The target was a NIF system FeS cluster assembly NifU N-terminal domain-containing protein from Bacteria candidate phyla, possibly just one domain of it: MKKEEIKKFLIKIQKEQHKIIDKFNISIEGSVCDTSSKFKDVISFYILNENGIIKDISGKCGPCDPYAYITINILSKILKGLKLKDIRLDNDEIYKRFVRELGTEMDDDMRFHFETILKIVQEKVTS

The starting binder was an antibody Fv: VH: EVKLVESGGDLVKPGGSLKLSCAASGFKFSVYWMSWVRQTPDKRLEWVATIDQDGSDTYYPDSVKGRFTISRDNAKNTLYLQIDSLKSEDTAIYFCARGLSYSVMDYWGQGTSVTVSS VL: DIVMTQSPATLSVTPGDRVSLSCRASQTIRDYLHWYQQKSHESPRLLIKFADELQSGIPSRFSGSGSGSDFTLSINSVEPEDVGVYYCQNSYNGILTFGGGTKLEIK

Predicted structure:
Amino acid sequence: MKKEEIKKFLIKIQKEQHKIIDKFNISIEGSVCDTSSKFKDVISFYILNENGIIKDISGKCGPCDPYAYITINILSKILKGLKLKDIRLDNDEIYKRFVRELGTEMDDDMRFHFETILKIVQEKVTS
Amino acid sequence: EVKLVESGGDLVKPGGSLKLSCAASGFKFSVYWMSWVRQTPDKRLEWVATIDQDGSDTYYPDSVKGRFTISRDNAKNTLYLQIDSLKSEDTAIYFCARGLSYSVMDYWGQGTSVTVSS
Amino acid sequence: DIVMTQSPATLSVTPGDRVSLSCRASQTIRDYLHWYQQKSHESPRLLIKFADELQSGIPSRFSGSGSGSDFTLSINSVEPEDVGVYYCQNSYNGILTFGGGTKLEIK
Repeated sequence: MKKEEIKKFLIKIQKEQHKIIDKFNISIEGSVCDTSSKFKDVISFYILNENGIIKDISGKCGPCDPYAYITINILSKILKGLKLKDIRLDNDEIYKRFVRELGTEMDDDMRFHFETILKIVQEKVTS
Repeated sequence: EVKLVESGGDLVKPGGSLKLSCAASGFKFSVYWMSWVRQTPDKRLEWVATIDQDGSDTYYPDSVKGRFTISRDNAKNTLYLQIDSLKSEDTAIYFCARGLSYSVMDYWGQGTSVTVSS
Repeated sequence: DIVMTQSPATLSVTPGDRVSLSCRASQTIRDYLHWYQQKSHESPRLLIKFADELQSGIPSRFSGSGSGSDFTLSINSVEPEDVGVYYCQNSYNGILTFGGGTKLEIK
């Protein structure tokens, strides 16, 4: 991604508070190790899952790598309403929605955060 | 520059085994899903295996399940395909491919040739 | 498995022609249809993903259309470098199947 595109999303995210949803039945905590091995970004998701459908979802991290903030924000938007019953098919739909929301193809750093964070969510909601 | 270089193709007898390798460079290998696709002598393309970015999940069509094993070594930027109980139907050029998503392959290697003949 | 049928098997054209290559699925696959080009002695190259999304670096003379079970790859002005075989690929339900290909030739 170009620096200008990253800055645009960061400004947008700073205006949007990551409020934990009031009602949830899944709490996820995970970690993402970016290009720096000194610190791991701790991320959280709170999900209301009803009959296999993600009815509501919110994500939180802080402070986090900009790619992590962007990924959590977009996933919280696009995963709402999905049934993650076939990871292979669902991954293609999630990829398509993510790139559309992002407005550009993922570079390798964005892809690292996308794949890592998505797997954390999928492992908890499909177990 | 994205590069994928397959190796290990050979002439083998039915019932034998072979291990193919794919060396990756020019991108962060460990963040991409990877696949093997083969091209048979009649030029048809057939998907044979997919592996996720850390190797925890693998996928195969029924035609090769139980005989083919995809694996990866992210420290060496290398993808592998173990082919056991080789059949004449396995004769093909085997391509290593990088997954843009699970199902869409945006870069393909040059291929390595496997011939199964008695 | 979902069978992908491509037509015609061979298409002979003159540079500058507008051409259309057909791909039909045996059942609905929504927009989970992708197009690849394979030139002689080369590996496949991604052209179009999800029926109509042009891959980065692919010339704009290529376009894709369709959804459901009927799909078209179009080249609005064929160039000599476009000679090769074009494959469609289904990815619906996580099973990856390819059409038999359409060979594009220059007269």

Numbering is sequential along each chain; H: and L: mark the antibody's heavy and light chains, and unprefixed residues belong to the target. Every structure and outcome here was predicted, and none was measured.

The site was mostly helical and highly charged. At the start, CDR-H3 hydrogen-bonded to Asp92 and Arg111 and lay against Tyr95. CDR-H1 covered Asp108, Arg111 and Phe112, while CDR-H2 paired its aspartates with Lys119. The light chain formed salt bridges to Glu93 and Lys96 and rested L:Phe50 on Asp92, Tyr95 and Lys96.

The first variant combined H:Gln53Leu with H:Tyr102Pro, and its engagement with the target was predicted to strengthen. In CDR-H2, the glutamine had only grazed Glu115 and Lys119, whereas leucine settled against Glu115. In CDR-H3, proline gave up the tyrosine's backbone hydrogen bond to Asp92 but packed against Asn91 and Asp92, while L:Phe50 lost its contact with Asp92. Closer packing and perhaps a stiffer loop may have outweighed these losses, though neither change was tested alone. Both entered the working design.

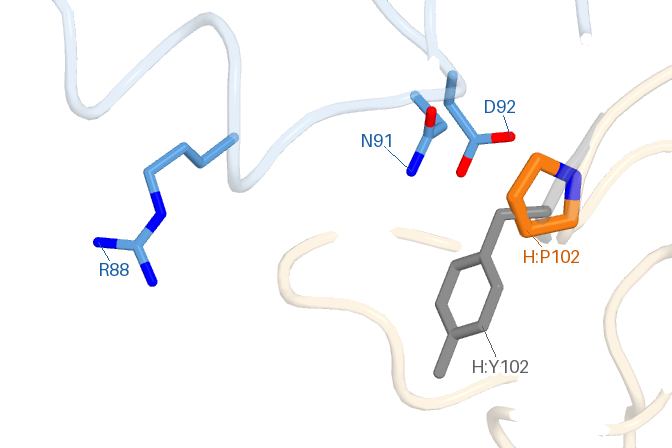
H:Tyr102Pro beside Arg88, Asn91 and Asp92, with the old side chain in gray, the new one in orange and target residues in blue. The close-ups each come from a single predicted structure, whose polar contacts are dashed; the text follows the consensus of the predictions, so the two can differ.

In the model, H:Val31Ile appeared to leave the antibody no better or worse at binding. This CDR-H1 valine already lay against Arg111 and Phe112. Isoleucine kept both contacts and reached Asp108, but H:Trp33 lost a hydrogen bond to Glu115, possibly cancelling the gain. Valine stayed.

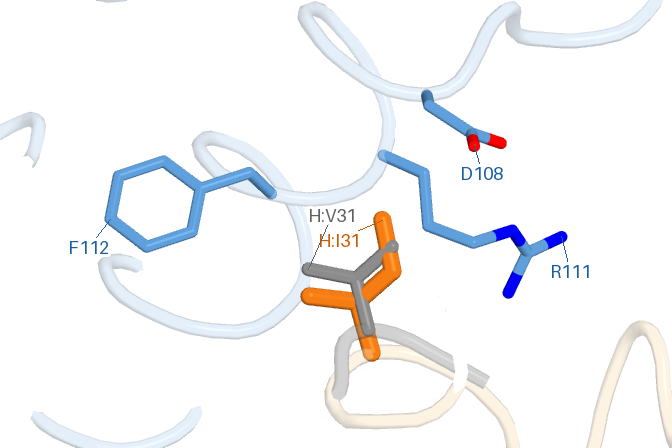
H:Val31Ile with Asp108, Arg111 and Phe112.

The H:Ser101Asn variant's affinity was estimated to be far lower than that of the working design. The CDR-H3 serine had hydrogen-bonded to Asp92 while fitting against both Asp92 and Tyr95. With asparagine the antibody could not be placed reliably, so there were no new contacts to interpret. The space may suit a small hydroxyl and exclude a larger amide. Serine was retained.

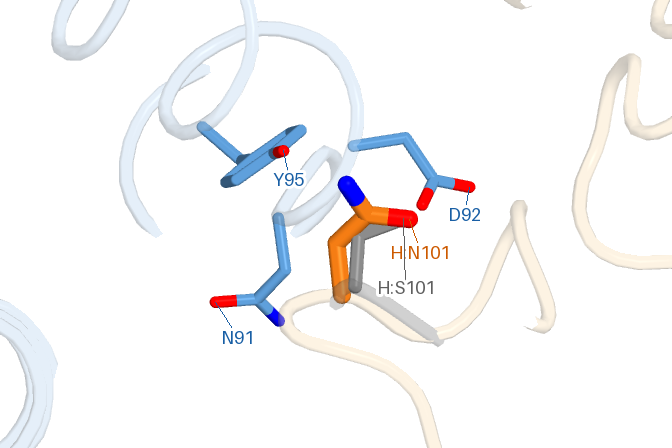
H:Ser101Asn, laid onto the earlier design's pose, with Asn91, Asp92 and Tyr95.

The predicted effect of L:Glu53Met on affinity was beneficial. The CDR-L2 glutamate had formed a salt bridge with Arg100. Methionine packed against that arginine instead, and neighboring L:Asp52 took over the bridge. L:Lys49 also gained a hydrogen bond to Tyr95, and L:Phe50 regained Asp92. Arginine offers nonpolar surface as well as charge, and the new arrangement seemed to use both. The change was carried forward.

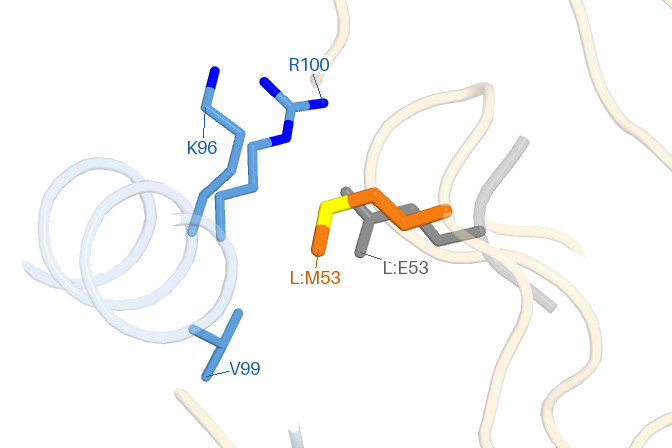
L:Glu53Met with Lys96, Val99 and Arg100.

With H:Leu100Gly, engagement was expected to fade. The CDR-H3 leucine had packed against Tyr95 and Glu105 while its backbone bonded to Arg111. Glycine kept that bond and added one to Tyr95, but had no side chain to pack. The H:Trp33 contact with Asn91 and the L:Lys49 bond to Tyr95 also disappeared. An unfilled space and a looser loop probably cost more than the new bond returned, and leucine stayed.

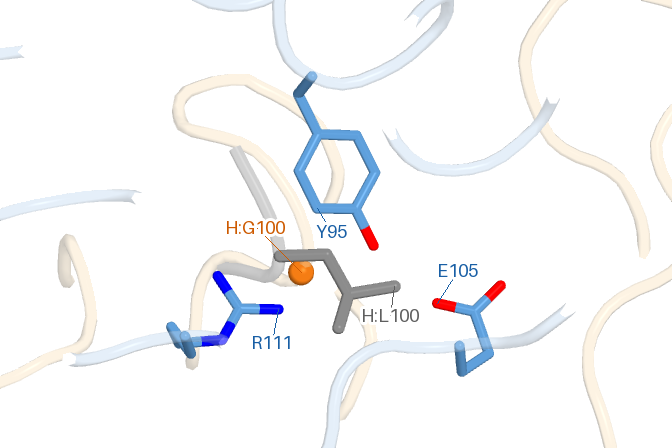
H:Leu100Gly with Tyr95, Glu105 and Arg111.

H:Leu100Tyr together with H:Val104Trp left the modelled antibody much worse at binding. Tyrosine bonded to the Asn91 backbone and touched Asn91, Tyr95, Phe114 and Glu115, but abandoned the leucine's hold on Glu105 and Arg111. Further along CDR-H3, tryptophan lay against Tyr95, whereas valine had only brushed Asp92. The light chain gained contacts with Asp92 and Val99, yet H:Ser101 lost its packing and H:Trp33 left Asn91. The two large rings may have crowded a loop that already fitted, although their separate effects were unknown. Neither was kept.

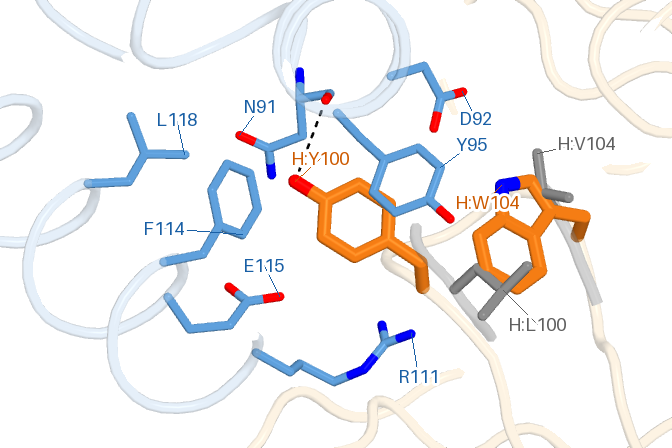
H:Leu100Tyr and H:Val104Trp with Asn91, Asp92, Tyr95, Arg111, Phe114 and Glu115.

For L:Lys49Phe, estimated affinity fell below that of the working design. Although a framework residue, the lysine had hydrogen-bonded to Tyr95 and formed a salt bridge with Glu105. Phenylalanine could do neither and scarcely reached Tyr95, and H:Leu100 lost Glu105 as well. New light-chain packing against Lys96 and Val99 apparently did not compensate, so lysine remained.

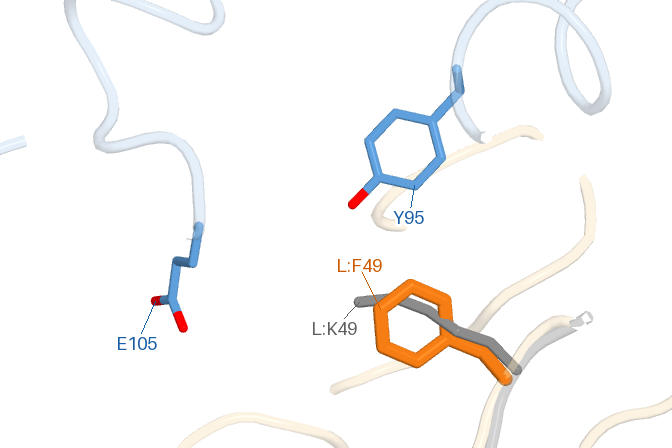
L:Lys49Phe with Tyr95 and Glu105.

Pairing H:Ser56Met with H:Ser103Phe had a detrimental effect on computed affinity. In CDR-H2, a marginal serine contact with Lys119 gave way to a methionine with no steady partner. In CDR-H3, phenylalanine kept the backbone bond to Asp92 and packed against it, but lacked the serine's side-chain hydrogen bond. L:Ser91 picked up a bond to Asp92, while L:Lys49 lost its bond to Tyr95. Removing a hydroxyl from beside the carboxylate was a plausible cost, though the pairing left that unproven. Both changes were dropped.

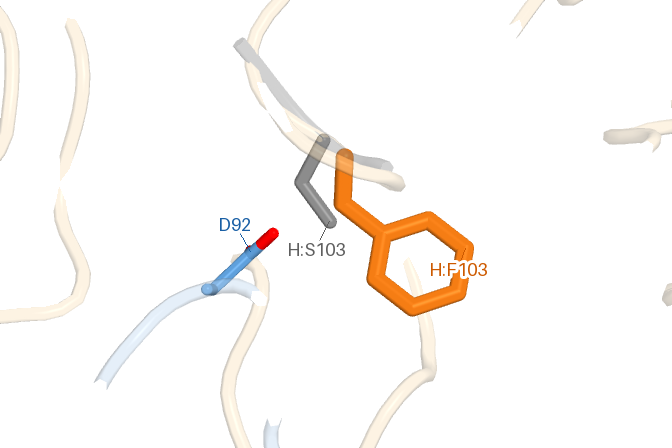
H:Ser103Phe with Asp92.

H:Val31Ile was then tried again, now alongside L:Met53, and predicted engagement remained steady. Isoleucine once more added Asp108 to the contacts with Arg111 and Phe112, and this time L:Asp31 gained packing against Lys96. The contacts did not explain why this brought no benefit. The working design kept valine.

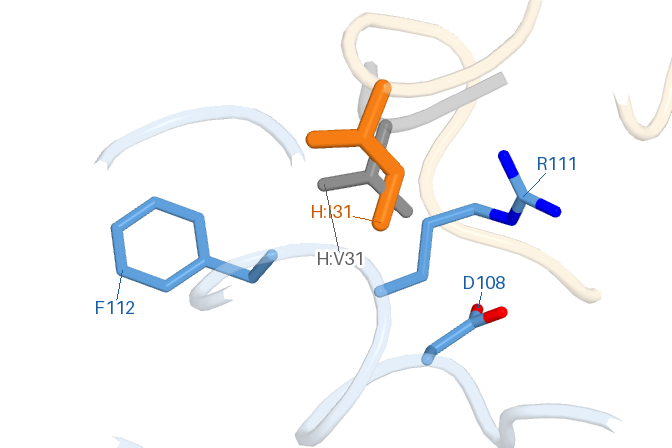
H:Val31Ile beside Asp108, Arg111 and Phe112.

In the model, H:Tyr32Leu appeared to make the antibody a poorer binder. The CDR-H1 tyrosine had hydrogen-bonded to Asp108 and lain against both Asp108 and Arg111. Leucine retained only Arg111, suggesting that the ring's reach and its hydroxyl were useful here. Tyrosine stayed.

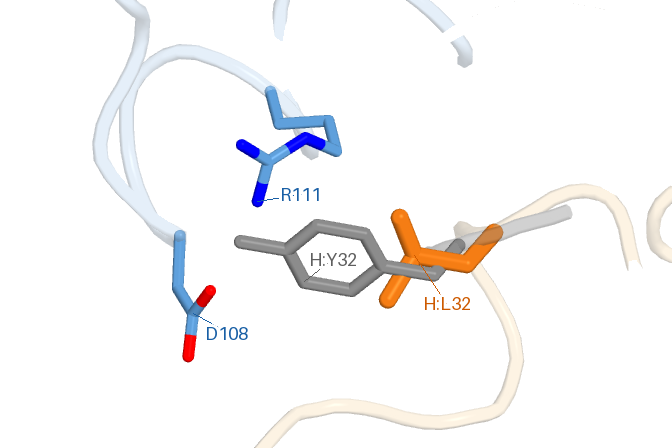
H:Tyr32Leu with Asp108 and Arg111.

The variant carrying H:Ser103Pro and L:Phe50Trp had an estimated affinity far below the working design's. The serine had held Asp92 through both backbone and side chain, and the CDR-L2 phenylalanine had covered Asp92, Tyr95 and Lys96. No trustworthy complex emerged for the variant. Proline has neither a backbone NH nor a hydroxyl to offer a carboxylate, and tryptophan may have been too bulky, so either or both could have been responsible. Neither was adopted.

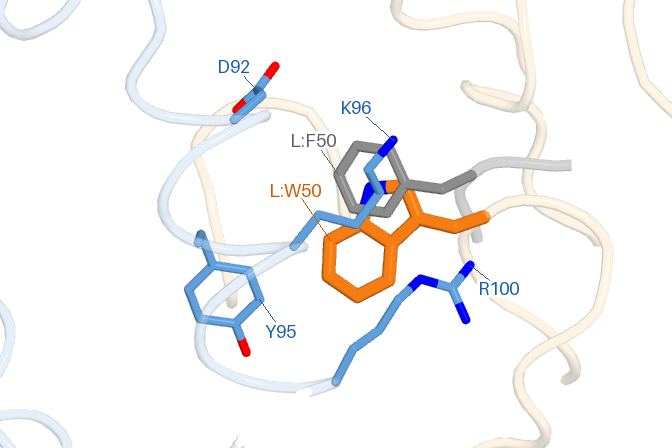
L:Phe50Trp with Asp92, Tyr95, Lys96 and Arg100.

The expected effect of L:Asp31Pro plus L:Phe50Tyr on affinity was unfavorable. The CDR-L1 aspartate had bridged to Lys96 while sitting near the like-charged Glu93; proline simply packed against Lys96. Tyrosine preserved the phenylalanine's packing and added hydrogen bonds to the backbone and side chain of Asp92. However, H:Ser103 lost its backbone bond to Asp92, and L:Arg30 its bridge to Glu93. The new hydroxyl may have competed with CDR-H3, though a cost from proline could not be excluded. The pair was discarded.

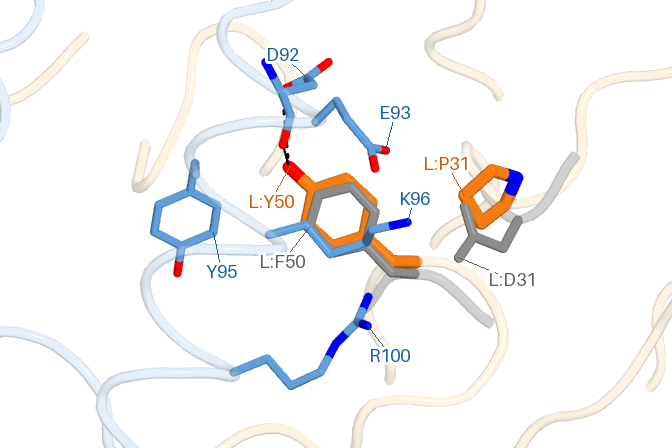
L:Phe50Tyr and L:Asp31Pro with Asp92, Glu93, Tyr95 and Lys96.

With L:Asp31Tyr, engagement was predicted to stay about level. Tyrosine removed the close approach of like charges, hydrogen-bonded to Glu93 and packed against Glu93 and Lys96, and L:Met53 also reached Lys96. In exchange, the aspartate's bridge to Lys96 and that of L:Arg30 to Glu93 were lost. This looked like an even trade, and aspartate was kept.

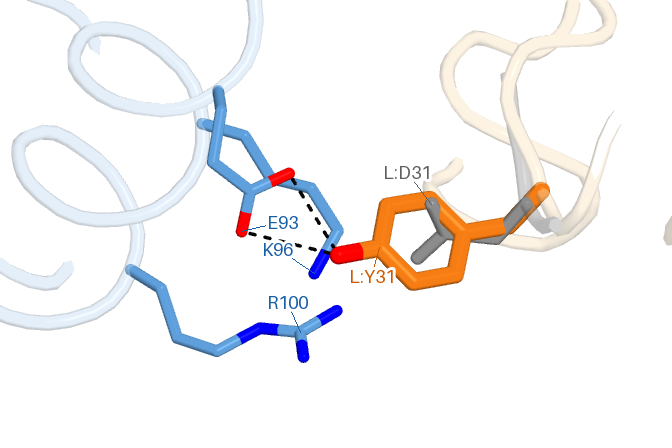
L:Asp31Tyr with Glu93, Lys96 and Arg100.

L:Asn93Gly left modelled binding essentially unchanged. Neither residue at this CDR-L3 position made lasting contact with the target, so there was presumably little to gain or lose. Asparagine remained.

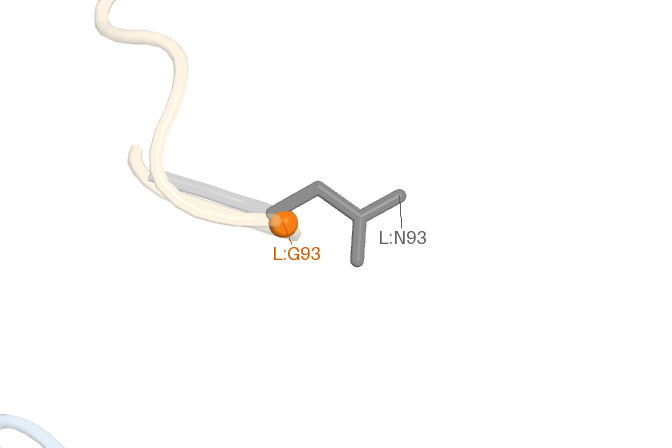
L:Asn93Gly, with no target residue close enough to be drawn.

The best design overall carried H:Gln53Leu, H:Tyr102Pro and L:Glu53Met. It was predicted to bind far better than the starting antibody, with a confidently modelled interface.

Its sequence was: VH: EVKLVESGGDLVKPGGSLKLSCAASGFKFSVYWMSWVRQTPDKRLEWVATIDLDGSDTYYPDSVKGRFTISRDNAKNTLYLQIDSLKSEDTAIYFCARGLSPSVMDYWGQGTSVTVSS VL: DIVMTQSPATLSVTPGDRVSLSCRASQTIRDYLHWYQQKSHESPRLLIKFADMLQSGIPSRFSGSGSGSDFTLSINSVEPEDVGVYYCQNSYNGILTFGGGTKLEIK

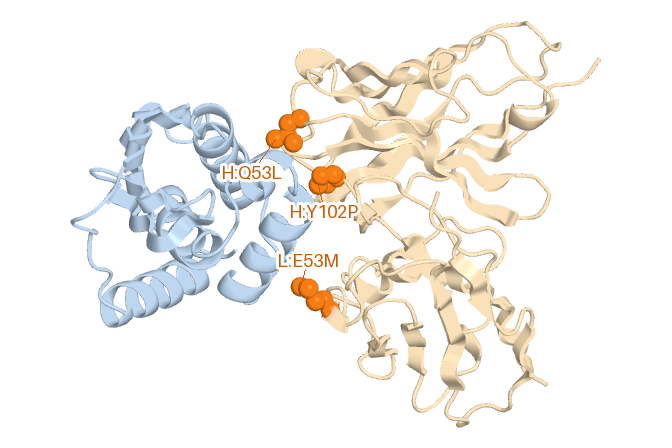
The whole final complex, with the target in pale blue, the binder in pale orange and side chains that differ from the start as orange spheres.

Taken together, the predictions favored a compact CDR-H3 fitted around Asp92 and Tyr95, with small hydrogen-bond donors at H:Ser101 and H:Ser103 and a medium-sized aliphatic side chain at H:Leu100. Around that core, they favored a hydroxyl-bearing ring at H:Tyr32 for Asp108 and a positive charge at L:Lys49 for Glu105, with L:Phe50 covering Asp92, Tyr95 and Lys96. The gains came with nonpolar packing against polar residues: L:Met53 on Arg100, whose charge L:Asp52 still satisfied, and, as a pair, H:Leu53 on Glu115 and H:Pro102 on Asn91 and Asp92.

The predictions argued against enlarging H:Ser101, stripping the side chain from H:Leu100, or making H:Tyr32 or L:Lys49 purely hydrophobic. Less certainly, because the changes came in pairs, they also disfavored adding aromatic bulk to CDR-H3 and replacing H:Ser103 or L:Phe50. Extra contacts alone were a poor guide, especially when they disturbed the existing hold on Asp92 and Tyr95.